Q: The target is the ribonuclease P protein component from Termititenax.

Target sequence: MLKTLTRQSDFQTVYETGRKQVSRSFVLFYLPHAEFRYAVVASKKTIGNAVHRNRAKRLLRELVRSTAAPLLSGRQAGYLTLVARAAVLKTGLEQMKEELAKCLKNWLSD

Starting minibinder: QDEDDFDSLFSGRIERVFARQADFAAQLEDYGERNGPAARRALAKKLRAEMRRVLRANGFPVPKRLRAFGFDD

Predicted starting complex, target first:
Amino acid sequence: MLKTLTRQSDFQTVYETGRKQVSRSFVLFYLPHAEFRYAVVASKKTIGNAVHRNRAKRLLRELVRSTAAPLLSGRQAGYLTLVARAAVLKTGLEQMKEELAKCLKNWLSD
Amino acid sequence: QDEDDFDSLFSGRIERVFARQADFAAQLEDYGERNGPAARRALAKKLRAEMRRVLRANGFPVPKRLRAFGFDD
Repeated sequence: MLKTLTRQSDFQTVYETGRKQVSRSFVLFYLPHAEFRYAVVASKKTIGNAVHRNRAKRLLRELVRSTAAPLLSGRQAGYLTLVARAAVLKTGLEQMKEELAKCLKNWLSD
Repeated sequence: QDEDDFDSLFSGRIERVFARQADFAAQLEDYGERNGPAARRALAKKLRAEMRRVLRANGFPVPKRLRAFGFDD
């Protein structure tokens, strides 16, 4: 299954040299790399309490599993970080899948 | 529910940096849509400086280029 980003140096590489795309429900940071790893983030300031943050993270993890892995399979490996925007809790899952697919297709065309 | 792997002290600081970066990126996108590219560039310059302060405050090196933050247009 998909590996998570767990090392500080990996996160530093993404925020120093990666690219970003802003979507309605999340912001995507990505960096091409030989390994595929990901992280999801939901802040107190943007999302609120722990219940809401856990739900936002669960939704973002599902997006990675259902949309990112299939689109990137055999094509592109890399580091992904998805940061929840407030709308993530109000956006339907199918719409969010379309949002992520659009971001990833832009990345793959590069 | 599965928790993210951000339980360590280092993970907490990384999460805060990404959250601030994402907030700035969203703010810049929304502002640019309302006010046009010149206004967007002016805000980006301010947010780039603020992002450097965020990185320092959380104990991270400040890179010469902030490409991932979208501030360099």

A: All structures and binding effects here are predictions, not measurements, and may be mistaken.

Q: What does D7S/A25L do in the first trial?

A: It is predicted to bind much more tightly and becomes the reference, on which further mutations are made. Binder loop position 7 has no stable contact either way. In helix 1, Leu25 lies against target Lys20 as alanine did, and binder Ala68 gains a backbone hydrogen bond to that lysine. Leucine may bury more surface, but the contacts hardly explain so large a gain, and neither mutation is tested alone.

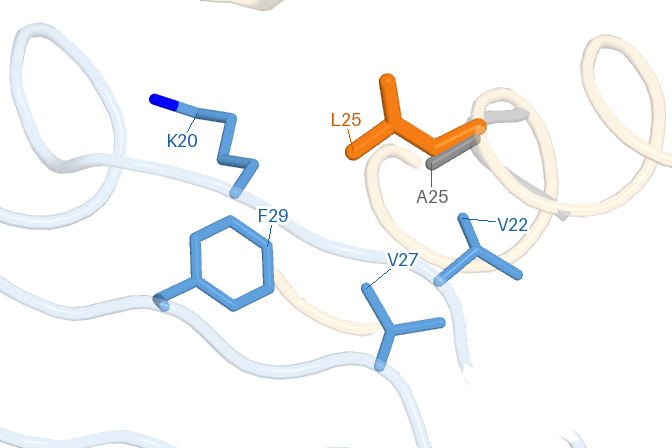
A25L beside target Lys20, Val22, Val27 and Phe29, with the old side chain gray, the new one orange and target residues blue. In every panel, a dashed line is a polar contact in that particular model; the description keeps to bonds found in a majority of the models.

Q: How does F18L/L25Y compare?

A: It ranks far worse. The binder's Phe18, in helix 1, nestles among target Phe11, Val14, Tyr15, Phe29 and Thr81; leucine reaches only Phe11, and the binder shifts. Tyr25 still meets target Lys20, so an underfilled hydrophobic patch is the likelier cause.

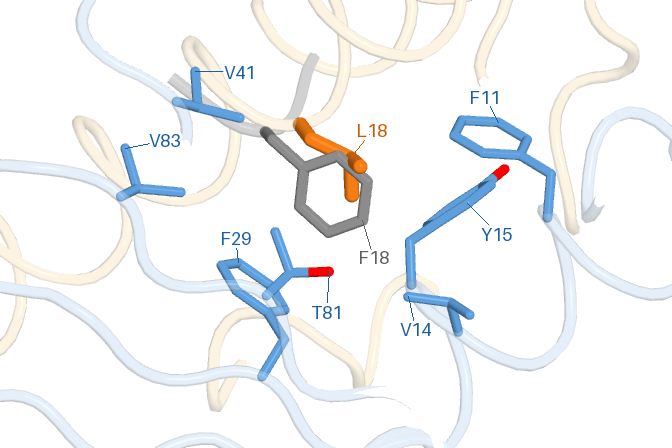
F18L among target Phe11, Val14, Tyr15, Phe29 and Thr81.

Q: And D4N/F10N/A22K?

A: The calculation strongly disfavors it and cannot place the binder reliably. In the reference, loop residue Asp4 has no stable partner, while in helix 1 Phe10 touches target Gln8 and Ala22 faces target Val27, Phe29 and Val83. A long, charged lysine probably suits that nonpolar spot poorly.

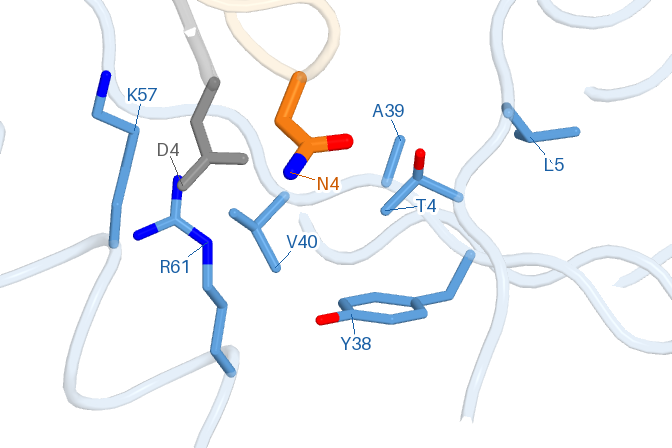
D4N near target Tyr38, Lys57 and Arg61.

Q: What about L55M/F60D/A68D?

A: This set is predicted to be very damaging. The binder moves, and although its loop residue Asp68 forms a salt bridge with target Lys20, Met55 in helix 2 only grazes target Tyr15, where leucine packed. Loop position 60 loses target Gln8. The new charge pair apparently cannot offset the lost packing.

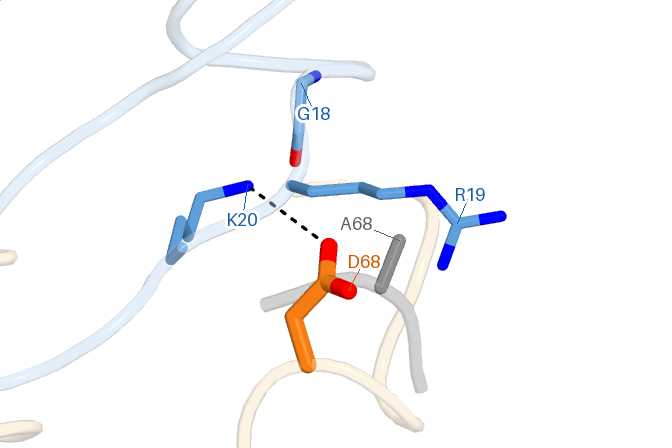
A68D near target Gly18, Arg19 and Lys20, with the old binder overlaid on the new pose.

Q: How does E15Q/L25M fare?

A: Predicted binding is much weaker. Glu15 in the binder's helix 1 rests on target Val41, which glutamine scarcely reaches in the shifted complex. Met25 spreads from target Lys20 onto Val22, Val27 and Phe29, so wider contact is no guarantee of improvement.

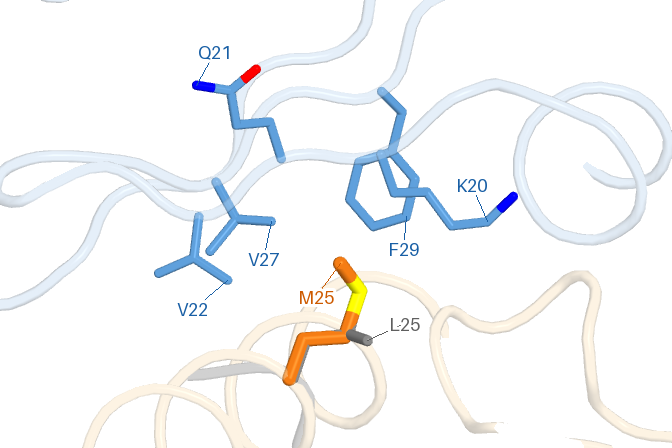
L25M beside target Lys20, Val22, Val27 and Phe29.

Q: What happens with R20K/F69W?

A: It ranks worse. Position 20 in the binder's helix 1 keeps a positive charge near target Lys45, and loop residue Trp69 touches target Tyr15 and Glu16 just as phenylalanine did. These contacts leave the decline unexplained.

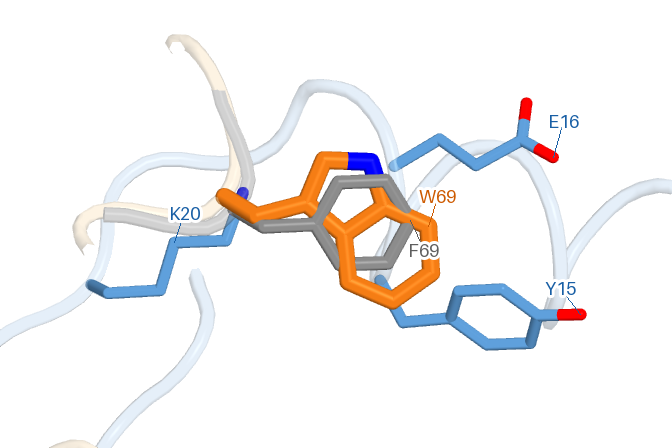
F69W beside target Tyr15, Glu16 and Lys20.

Q: And the trial with F10K/F18D/F60Y?

A: It is heavily disfavored by the calculation. The binder shifts, and its Lys10 and Asp18 hold no lasting contacts, though Tyr60 adds target Phe11. Offering a carboxylate to the hydrophobic patch that held Phe18 is probably costly, since burying a charge strips away its water.

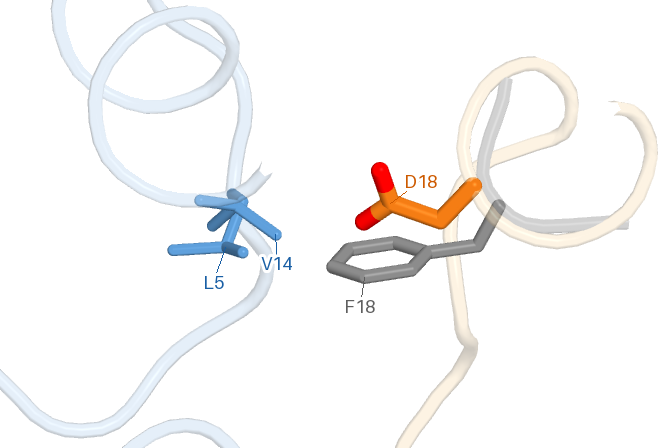
F18D with target Leu5 and Val14, the old binder overlaid on the new pose.

Q: Where does D5L/F10L/E15D land?

A: It ranks far worse than the reference. Binder loop residue Leu5 finds target Arg37, but Leu10 gives up target Gln8 and only brushes Tyr79, while the shorter Asp15 loses target Val41. As the binder moves, its Val17 and Phe18 part from target Tyr15, which may account for the drop.

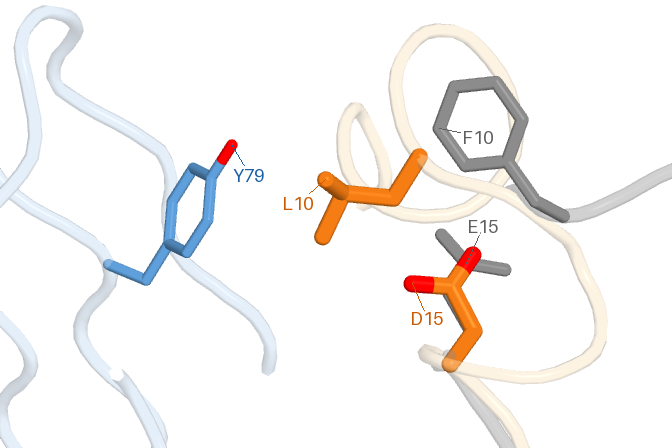
F10L/E15D with target Tyr79, the old binder overlaid on the new pose.

Q: What is the effect of D4G/A19S?

A: The pair is predicted to be tolerated, ranking about level, and the reference stays. With the binder shifted, Gly4 makes a backbone-to-backbone hydrogen bond with target Tyr38, while Phe10 loses target Gln8. Ser19 in helix 1, small like alanine, still only skims target Val41, Ser43 and Val83.

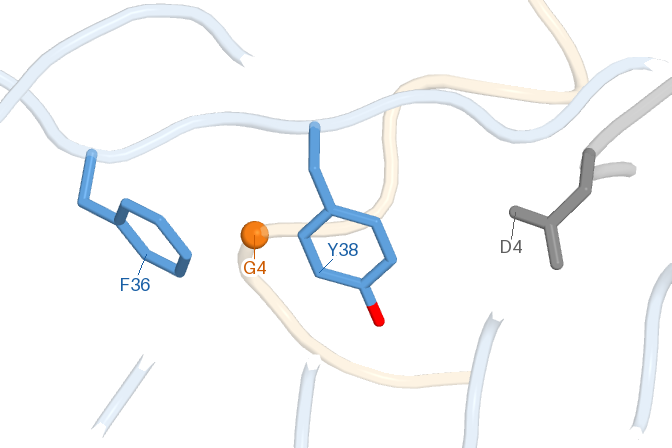
D4G near target Phe36 and Tyr38, with the old binder overlaid on the new pose.

Q: How about V17L/A22I/F69I?

A: It is predicted to bind far more weakly, and no dependable complex emerges. In the reference, Val17 in helix 1 and Phe69 both lean on target Tyr15. Reshaping them could disturb that packing, or branched Ile22 could crowd the target's strands; the trial cannot separate these effects.

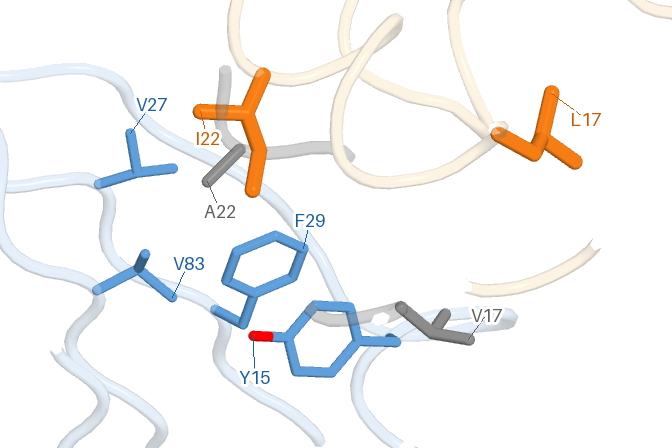
V17L/A22I with target Tyr15, Val27, Phe29 and Val83.

Q: What comes of A26W/D30K/F60I?

A: The calculation disfavors it by a wide margin. On the binder's helix 1, Trp26 keeps target Arg85 and adds Val22, but Lys30 forfeits the salt bridge from Asp30 to that arginine and may be repelled by it. Ile60 loses target Gln8 and hardly meets Tyr15.

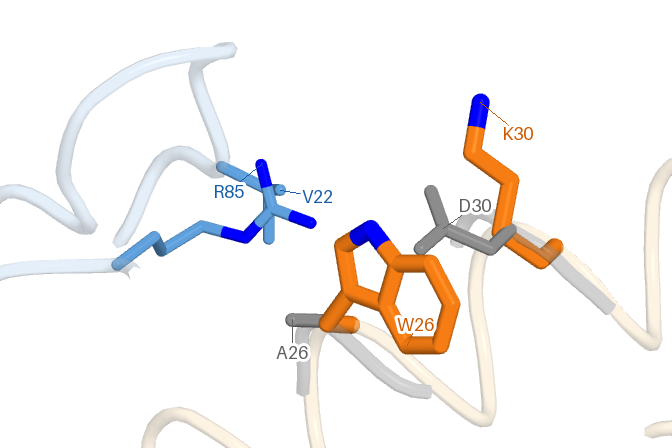
A26W/D30K beside target Val22 and Arg85.

Q: And R20M/L25M/E29D?

A: This combination ranks far worse, for no reason evident in the contacts. Binder Met20 removes the like charge near target Lys45, Met25 adds target Val22 and Val27, and Asp29 in helix 1 touches target Val22 as glutamate did.

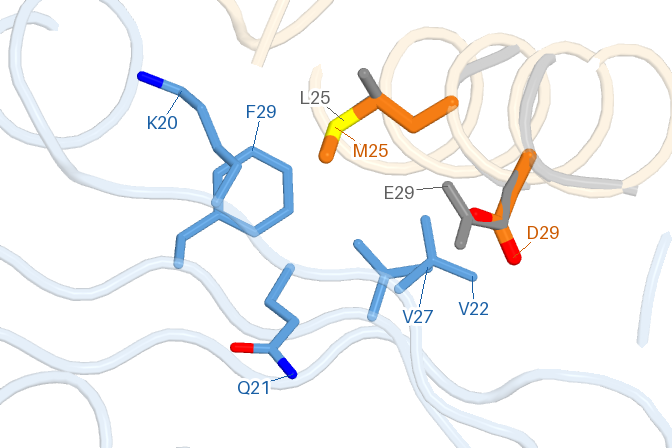
L25M/E29D beside target Lys20, Val22, Val27 and Phe29.

Q: What does V17F/A22L give?

A: These mutations are predicted to be severely damaging. The binder docks differently: Phe17 loses target Tyr15, and Leu22 keeps target Phe29 but trades Val27 and Val83 for Thr81. The larger side chains may prevent helix 1 from seating as before.

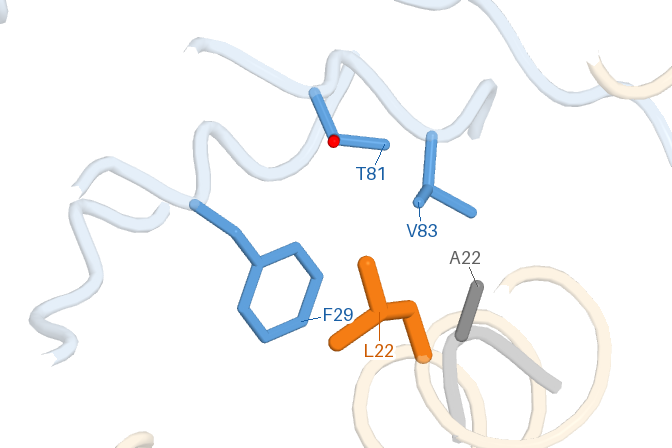
A22L near target Phe29, Thr81 and Val83, with the old binder overlaid on the new pose.

Q: And A19Y/A22L?

A: It also ranks far worse, and the binder's placement is too uncertain to assign contacts. Both replaced alanines sit near target Val83, where the helix probably approaches too closely to accommodate bulky groups.

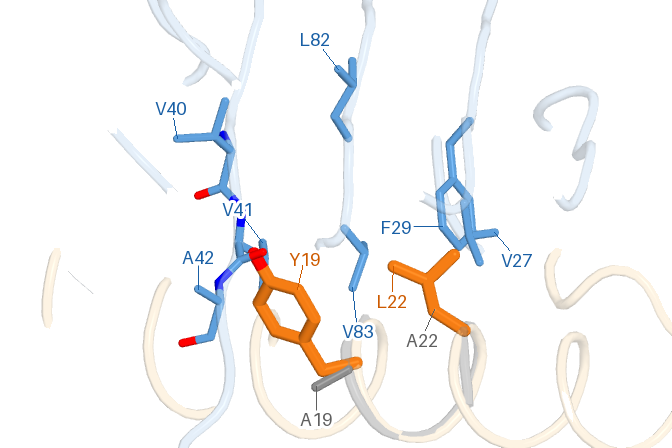
A19Y/A22L near target Val27, Phe29, Val41 and Val83, with the variant overlaid on the earlier design's pose.

Q: How does E15D/A19Y/L25V do?

A: Much weaker binding is predicted. Binder Asp15 again loses target Val41, Tyr19 merely grazes target Ser43, and Val25 moves from target Lys20 to Val27 and Phe29. New hydrogen bonds appear in the shifted complex, but binder Phe18 separates from target Tyr15, suggesting a poorer hydrophobic fit.

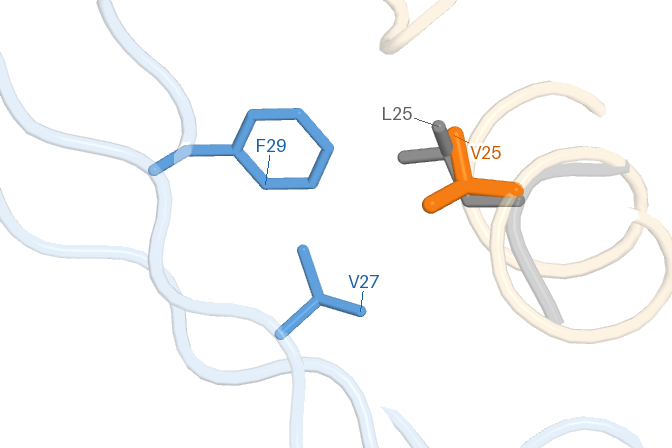
L25V beside target Val27 and Phe29, with the old binder overlaid on the new pose.

Q: What about L9G/D23E/A68R?

A: It ranks better and becomes the reference. In the binder's helix 1, Asp23 scarcely reaches target Lys45, whereas the longer Glu23 lies against it and forms a salt bridge. Arg68 keeps the backbone hydrogen bond to target Lys20 and adds Thr17. Loop position 9 has no stable partner before or after. The salt bridge plausibly helps, but no trial isolates it.

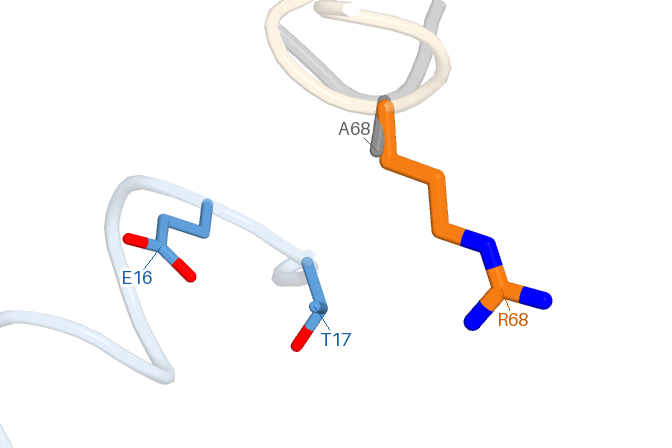
A68R beside target Glu16 and Thr17.

Q: How does L25M/L55W compare?

A: It is disfavored by the calculation. Binder Met25 adds target Gln21, Val22 and Val27, and Trp55 adds target Gln12 while keeping Tyr15. However, binder Val17 loses target Tyr15 and Phe18 loses target Val14, so gains at the edges may come at the center's expense.

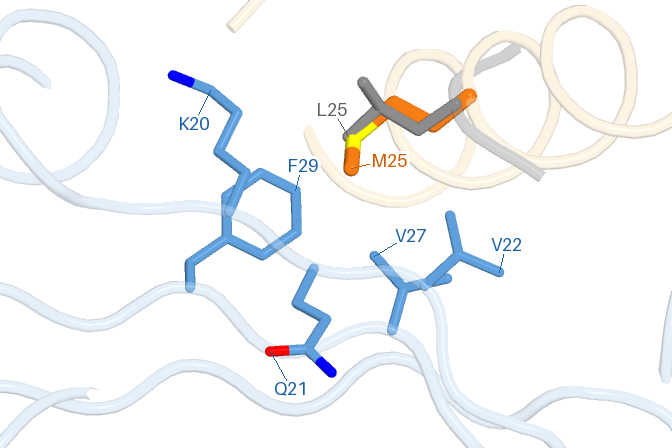
L25M beside target Lys20, Gln21, Val22, Val27 and Phe29.

Q: And F10M/A38K?

A: Predicted binding is essentially unchanged, so the reference stands. Binder Met10 exchanges target Gln8 for the nonpolar Phe11 and Val41, while binder Phe6 loses target Ser43, perhaps an even trade. Position 38 in helix 2 makes no lasting contact with either side chain.

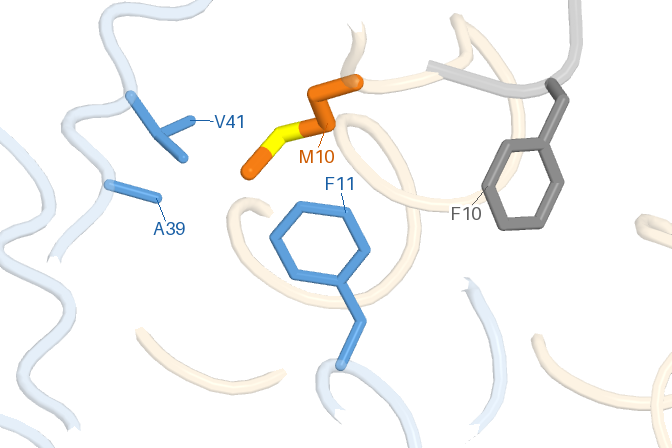
F10M near target Phe11, Ala39 and Val41, with the old binder overlaid on the new pose.

Q: Which design is best overall?

A: The one carrying D7S/L9G/D23E/A25L/A68R. It ranks far better than the start, and its interface is modelled with confidence.

Final sequence: QDEDDFSSGFSGRIERVFARQAEFLAQLEDYGERNGPAARRALAKKLRAEMRRVLRANGFPVPKRLRRFGFDD

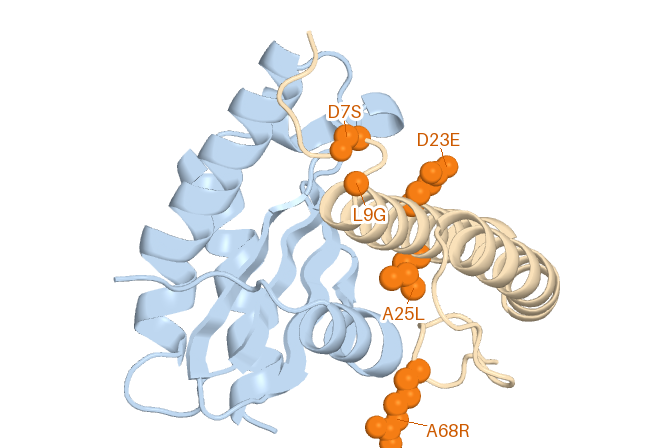
The whole final complex, with the target pale blue, the binder pale orange and side chains that differ from the start as orange spheres.

Q: What does this target want from a binder?

A: The predictions favor a helix laid closely over its hydrophobic patch, although mutations always come in groups, so individual preferences are inferences. At the center is a large aromatic, binder Phe18, against target Phe11, Val14, Tyr15, Phe29 and Thr81. Nonpolar binder residues Val17, Leu55 and Phe69 surround target Tyr15, Leu25 covers target Lys20 and Phe29, and positions 19 and 22 stay small.

Around that core, the favored design pairs acids with the target's bases: binder Glu15 with Lys57, Glu23 with Lys45 and Asp30 with Arg85. Binder position 68 adds a backbone hydrogen bond to target Lys20.

The calculation disfavors binders with leucine or aspartate at 18, bulk at 19 or 22, a reversed charge at 30, or replacements for Glu15 or Phe60. Every variant with Met25 also ranks worse despite touching more of the target, so the predictions favor preserving the central fit over simply adding contacts.